The target is 2-deoxy-D-gluconate 3-dehydrogenase.

Target sequence: MVPRRRGKIINFCSLLTFQGGLTVPAYAAAKGALGQLTKALSNEWSSANVQVNGIVPGYIATDMNERLLADPVRLRQISERIPAGRWGAPRDFAGPAVFLASAASQYVCGELLVVDGGWMGR

Starting minibinder: QSALEEAARQQRRQLRFVRKYLSDDDDDEIKINVGGNVYPVHDDDDDDDDDDASYASARRIAKVVLEAIRRQ

A model of the two together, with the target as the first chain:
Amino acid sequence: MVPRRRGKIINFCSLLTFQGGLTVPAYAAAKGALGQLTKALSNEWSSANVQVNGIVPGYIATDMNERLLADPVRLRQISERIPAGRWGAPRDFAGPAVFLASAASQYVCGELLVVDGGWMGR
Amino acid sequence: QSALEEAARQQRRQLRFVRKYLSDDDDDEIKINVGGNVYPVHDDDDDDDDDDASYASARRIAKVVLEAIRRQ
Repeated sequence: MVPRRRGKIINFCSLLTFQGGLTVPAYAAAKGALGQLTKALSNEWSSANVQVNGIVPGYIATDMNERLLADPVRLRQISERIPAGRWGAPRDFAGPAVFLASAASQYVCGELLVVDGGWMGR
Repeated sequence: QSALEEAARQQRRQLRFVRKYLSDDDDDEIKINVGGNVYPVHDDDDDDDDDDASYASARRIAKVVLEAIRRQ
């Protein structure tokens, strides 16, 4: 039983929490499960004043995406399709994380907040 | 079969993450999970202060997020 306290849990998910993707079924399955865990733990712990939420990043310019960033054709294809007109950077996720970690989000429970420059809503 | 083995590894990583949430030893009020690594953020002394204290907590969260994402 989770003790009655205040707590904030923020899971970094993926576009593949919602979408199956190509060539990475294991990753997609794991990220889908994380989305469900976020909701399930929120259901179990919200009454104990523990908020469990997730952030769903889009394409971020990181070492993980190095192969995509090094392919000029793929880079252009992806960049042109992001409504914000750019890839995400690590700092784009600080504000969303601060919001989900703060008292401003006390009624936000089990939410998967998409921070993707508009990619998924297209 | 390699894809199934990778899925099992990622599932085990996520289950280890859930067990960390259930630990009775953990007093941290904020936990941020990036890529299966859990980053605690202590929020103990600054909550009772004015806007400056709230700003300090926000800076700590931002720092943790920046470092965690750069490691990915």

All structures and binding outcomes here are computed predictions, and none has been measured in an experiment.

What happens when the binder has isoleucine in place of Val18, tyrosine in place of Ile30 and methionine in place of Ile61? Val18, on the first helix, has no steady partner. Ile30, on the strand, touches target Lys8 and Ala101, and Ile61, on the second helix, meets target Ala97, Val98 and Ala101. The variant scores far below the starting design, which remains the incumbent. The binder cannot be placed reliably, perhaps because two altered side chains crowd target Ala101, but no single mutation can be blamed.

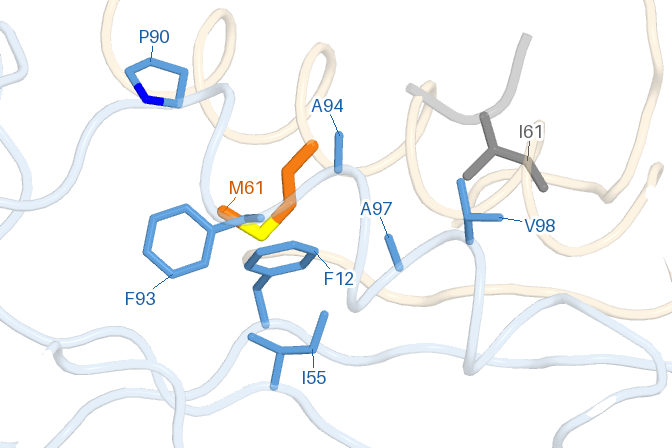
Methionine (orange) in place of Ile61 (gray), laid onto the earlier pose, with target residues including Phe93, Ala97 and Val98 in blue. Only one of the repeated predictions is pictured each time, with dashes for its possible hydrogen bonds; the text follows the consensus of the predictions, so the two can differ.

What about just leucine in place of Ile30? The isoleucine rests against target Lys8 and Ala101. Predicted affinity decreases, and the pose becomes uncertain. The two residues are the same size, so shape probably matters: isoleucine branches next to the backbone, which suits a strand.

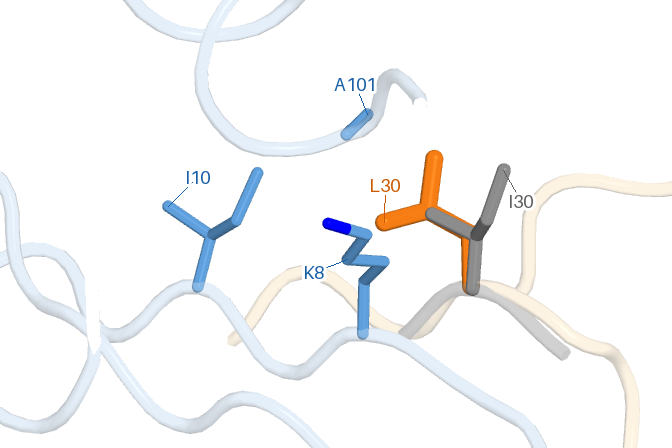
Leucine in place of Ile30, beside target Lys8, Ile10 and Ala101.

How does the binder fare with isoleucine in place of both Val34 and Leu66, and alanine in place of Ile69? Val34, on the strand, touches target Phe12. On the second helix, Leu66 meets target Pro90 and Arg91, while Ile69 reaches target Phe12, Ile60, Pro90 and Phe93. The modelled interaction gets weaker, and no dependable pose emerges. Alanine would leave much of that hydrophobic patch uncovered, though the other mutations may also contribute.

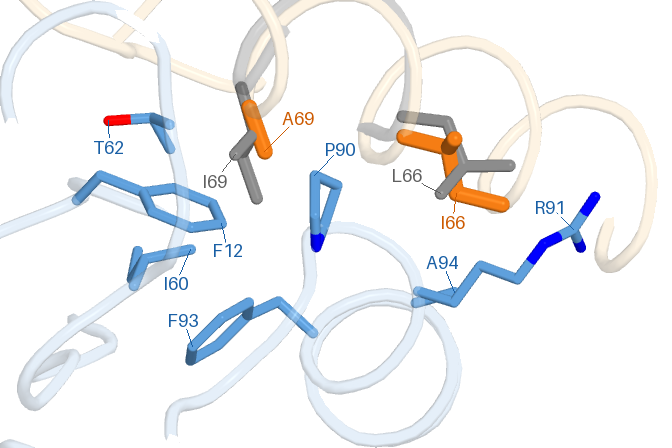
Alanine in place of Ile69 and isoleucine in place of Leu66, near target Phe12, Ile60, Pro90, Arg91 and Phe93.

Does methionine in place of Gln14 matter? This first-helix glutamine lies against target Leu34. Computed binding stays about level, and the glutamine is kept. Methionine reaches target Leu37 as well as Leu34, but the added hydrophobic contact brings no clear gain.

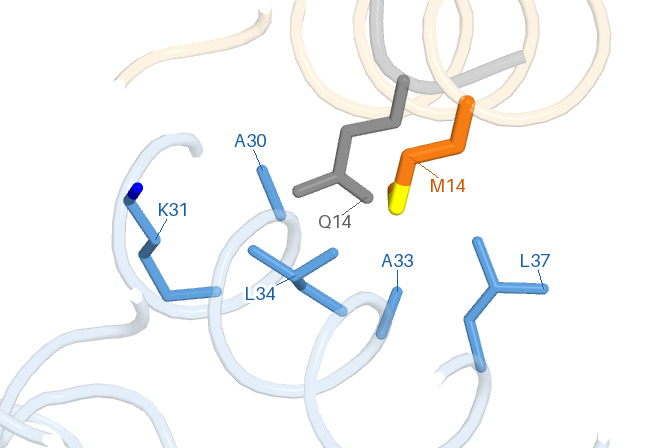
Methionine in place of Gln14, near target Leu34 and Leu37.

What does tyrosine in place of Ile61 do? The isoleucine sits against target Ala97, Val98 and Ala101. Predicted affinity decreases sharply, and the binder's position is left in doubt. These short nonpolar residues probably bring the two helices too close for a large ring with a polar tip.

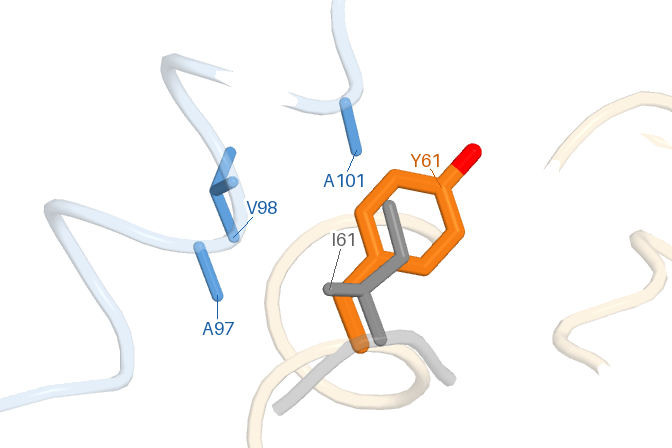
Tyrosine in place of Ile61, facing target Ala97, Val98 and Ala101.

And glycine in place of Glu29? This strand residue forms a salt bridge with target Arg6 and a backbone hydrogen bond with target Lys8. The variant scores about the same as the incumbent and is not carried forward. The backbone bond survives while the salt bridge goes, suggesting that the charge pair adds little in this pose.

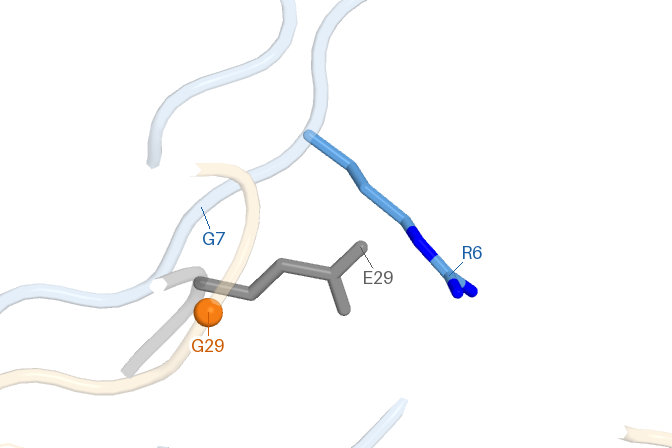
Glycine in place of Glu29, beside target Arg6 and Gly7.

How does leucine in place of Glu29 compare? Again the glutamate starts out paired with target Arg6 and bonded to the backbone of target Lys8. Predicted affinity hardly moves, so the incumbent stands. Leucine keeps the backbone bond and, along with binder Lys31, touches target Met1. Binder Val18 also meets target Leu41, and binder Asp27 pairs with target Arg4, all without evident net benefit.

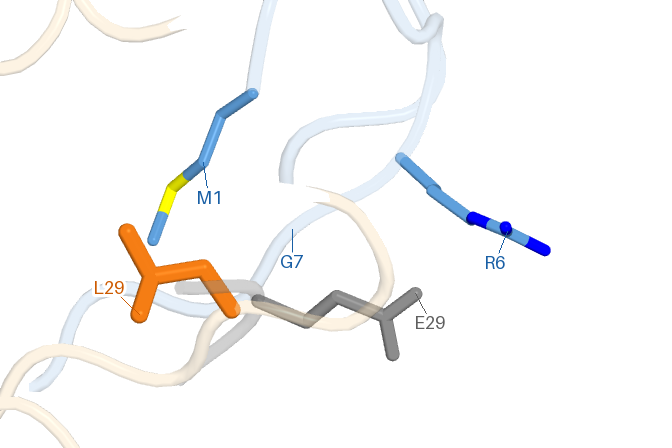
Leucine in place of Glu29, with target Met1, Arg6 and Gly7.

What comes of methionine in place of Ala7, lysine in place of Gln10 and serine in place of Asn33? On the first helix, Ala7 touches target Ala26 and Gln10 touches target Ala30. Asn33, on the strand, pairs with the backbone of target Ile10 and Phe12, and lies against and hydrogen-bonds to target Asn11. The variant comes out behind in the prediction, with no trustworthy pose. Serine may be too short to reach Asn11, or the longer helix residues may fit poorly; the effects cannot be separated.

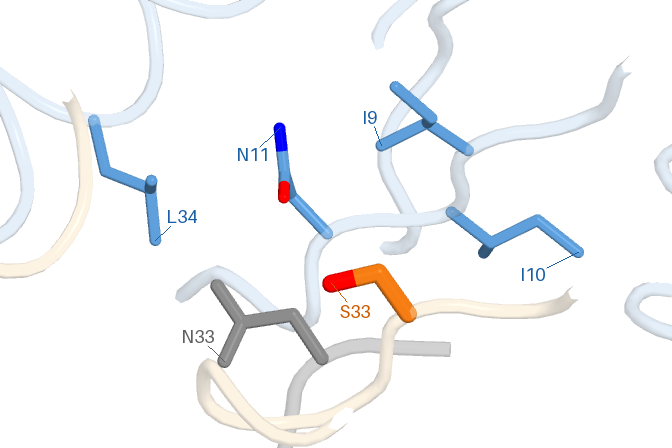
Serine in place of Asn33, near target Ile9, Ile10, Asn11 and Leu34.

Is anything changed by tyrosine in place of Phe17? The phenylalanine, on the first helix, leans on target Asn11. The modelled interaction is about as strong as before, and phenylalanine stays. Tyrosine finds no steady partner, which suggests that the original contact is worth little.

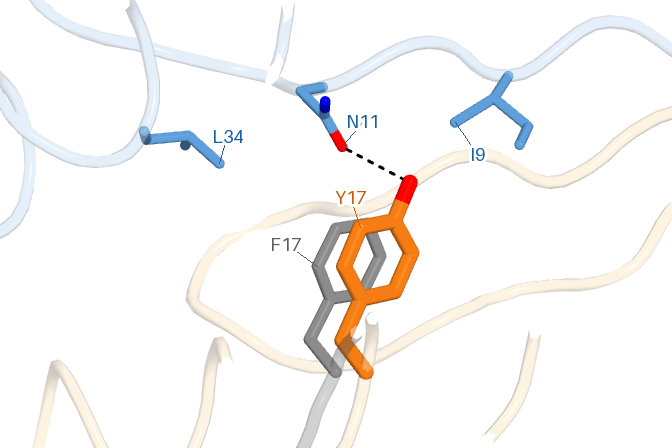
Tyrosine in place of Phe17, with target Ile9, Asn11 and Leu34.

What follows from valine in place of Leu66? The leucine touches target Pro90 and Arg91. Computed binding goes up, and this variant becomes the incumbent. Valine keeps both partners, and binder Val18 now meets target Leu41. The shorter side chain may let the binder settle more closely against the target.

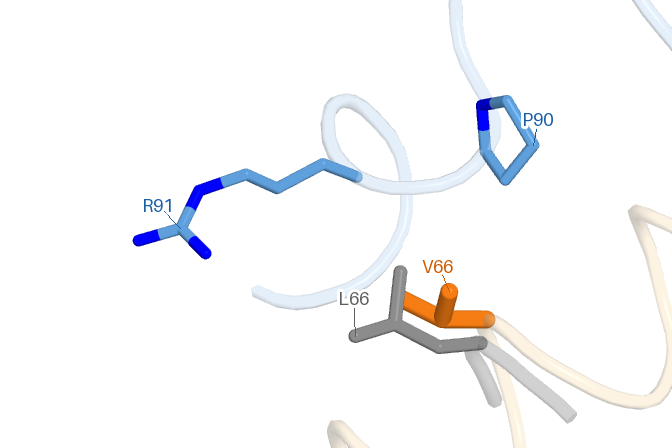
Valine in place of Leu66, beside target Pro90 and Arg91.

What about serine in place of both Asp24 and Asp50, with leucine in place of Lys31? The aspartates lie in loops without steady target contacts, while Lys31 pairs with the backbone of target Lys8 and Ile10. The variant comes out ahead in the prediction, and all three mutations are kept. Leucine preserves the backbone bonds and the serines find no partner, but the pose shifts. Binder Ala3, Gln11 and Gln14 gain target Ala29, Leu37 and Ile9, respectively, while binder Val18, Tyr21 and Leu22 lose target Leu41, Ile9 and Trp45. A more hydrophobic strand or less crowded negative charge in the loops could be responsible.

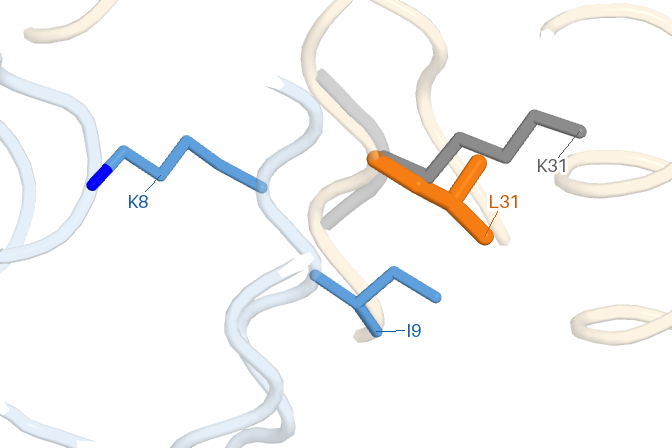
Leucine in place of Lys31, next to target Lys8 and Ile9.

How does arginine in place of Asp43 turn out? This loop aspartate makes no lasting contact with the target. Predicted affinity increases, giving a new incumbent. Arginine hydrogen-bonds to the backbone of target Arg6 and Ala101 and lies against Arg6. Its reach and hydrogen-bond donors apparently outweigh the cost of bringing two positive charges together.

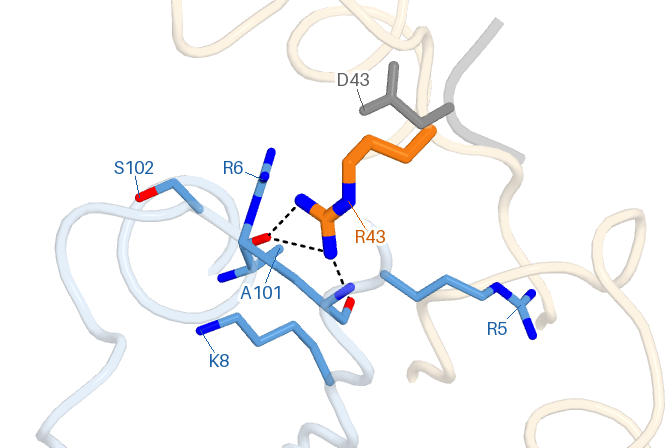
Arginine in place of Asp43, near target Arg5, Arg6, Ala101 and Ser102.

What does isoleucine in place of Val18 do by itself? In the incumbent, the valine touches target Trp45. Computed binding goes down steeply. Isoleucine contacts target Ile9 as well as Trp45, and binder Asp28 pairs with target Arg6. However, binder Ala3 loses target Ala29, and binder Gln14 loses target Ile9 and Leu41. One extra carbon may be enough to nudge the first helix out of its seat.

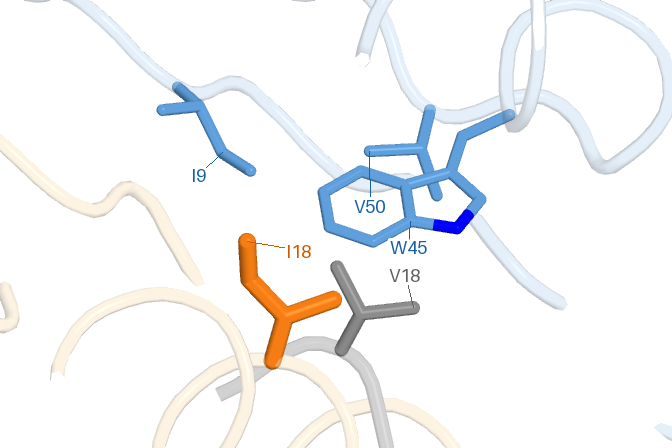
Isoleucine in place of Val18, among target Ile9, Trp45 and Val50.

What is the effect of valine in place of Leu22? This first-helix leucine only grazes target Ala48. The variant scores below the incumbent. In a shifted pose, valine bonds to the backbone of target Met1 and Val2 and touches both, along with target Trp45. Binder Leu4, Leu15 and Arg19 gain target Ala26, Leu41 and Glu44, respectively. Yet binder Ala3 leaves target Ala29, and binder Gln14 loses target Ile9 and its hydrogen bond to target Asn11. Leucine may therefore matter mainly for positioning the helix.

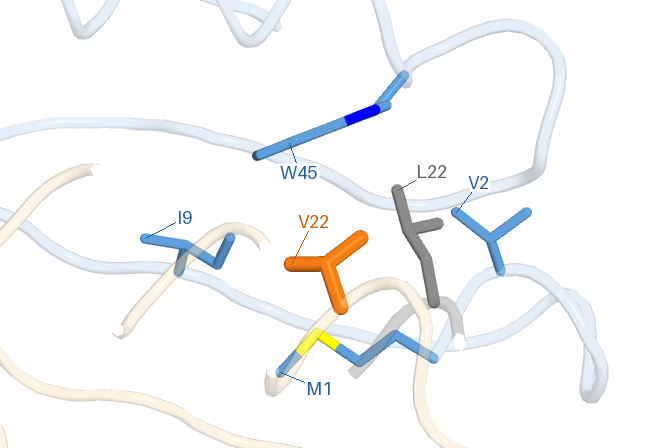
Valine in place of Leu22, with the old binder laid onto the new pose, near target Met1, Val2 and Trp45.

And alanine in place of Leu22? The starting point is the same light contact with target Ala48. The modelled interaction gets much weaker. The pose shifts with the same gains and losses elsewhere as for valine. Alanine also touches target Trp45 and bonds to the backbone of target Met1 and Val2, though it does not nestle against those two. The penalty grows as the side chain shrinks, suggesting that bulk here supports the incumbent's arrangement.

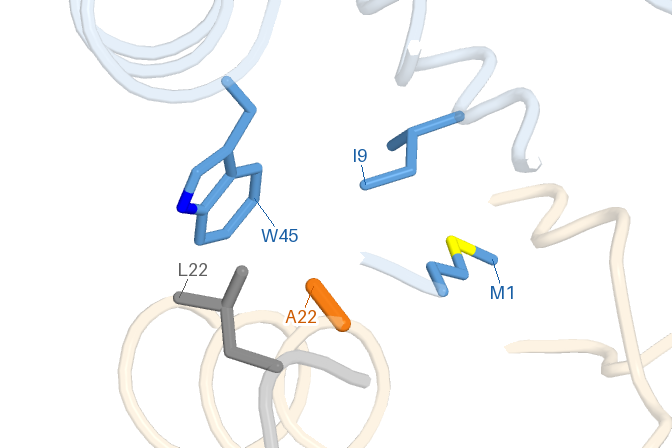
Alanine in place of Leu22, with the old binder laid onto the new pose, near target Met1, Ile9 and Trp45.

What happens with aspartate in place of Glu29? The glutamate now lies along target Arg5, forming a salt bridge with it, and still bonds to the backbone of target Lys8. Predicted affinity decreases greatly. Aspartate keeps the backbone bond but pairs with target Arg4 and Arg6, and binder Asp45 also pairs with Arg6. The pose shifts, parting binder Ala3 from target Ala29 and binder Gln14 from target Ile9 and Asn11. Since glycine and leucine are tolerated in the earlier pose, either the Arg5 contact matters more now or the shorter acid draws the binder out of position.

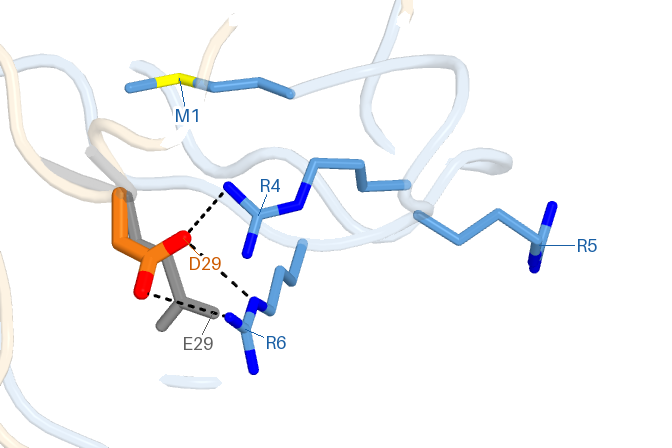
Aspartate in place of Glu29, with target Arg4, Arg5 and Arg6.

Which design leads overall? It has serine in place of Asp24 and Asp50, leucine in place of Lys31, arginine in place of Asp43 and valine in place of Leu66. It comes out far ahead of the starting design in the prediction, with a confidently modelled interface.

Final sequence: QSALEEAARQQRRQLRFVRKYLSSDDDDEILINVGGNVYPVHRDDDDDDSDDASYASARRIAKVVVEAIRRQ

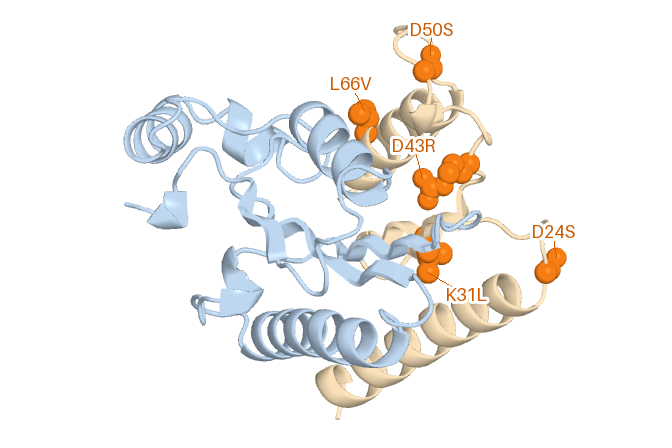
The final complex, with the target pale blue, the binder pale orange and the side chains that differ from the start as orange spheres.

So what does this target want from a binder? The predictions favor a strand whose residues 29, 31 and 33 pair with the backbone of target Lys8, Ile10 and Phe12, with isoleucine at 30. On the second helix they favor compact aliphatic residues: Ile61 against target Ala97 and Val98, and Val66 against target Pro90 and Arg91. Binder Val65 and Ile69 cover target Phe12 and Phe93 in the leading design, and a loop arginine at 43 adds bonds to the target's backbone. On the first helix, the favored arrangement has Val18 against target Trp45, leucine at 22, Ala3 beside target Ala29, and Gln14 reaching target Ile9 and Asn11.

The predictions argue against tyrosine at 61, leucine at 30, isoleucine at 18, aspartate at 29 and smaller residues at 22. Even conservative mutations can be costly here, and new salt bridges or contacts with the target's N-terminus do not appear to make up for unseating the first helix.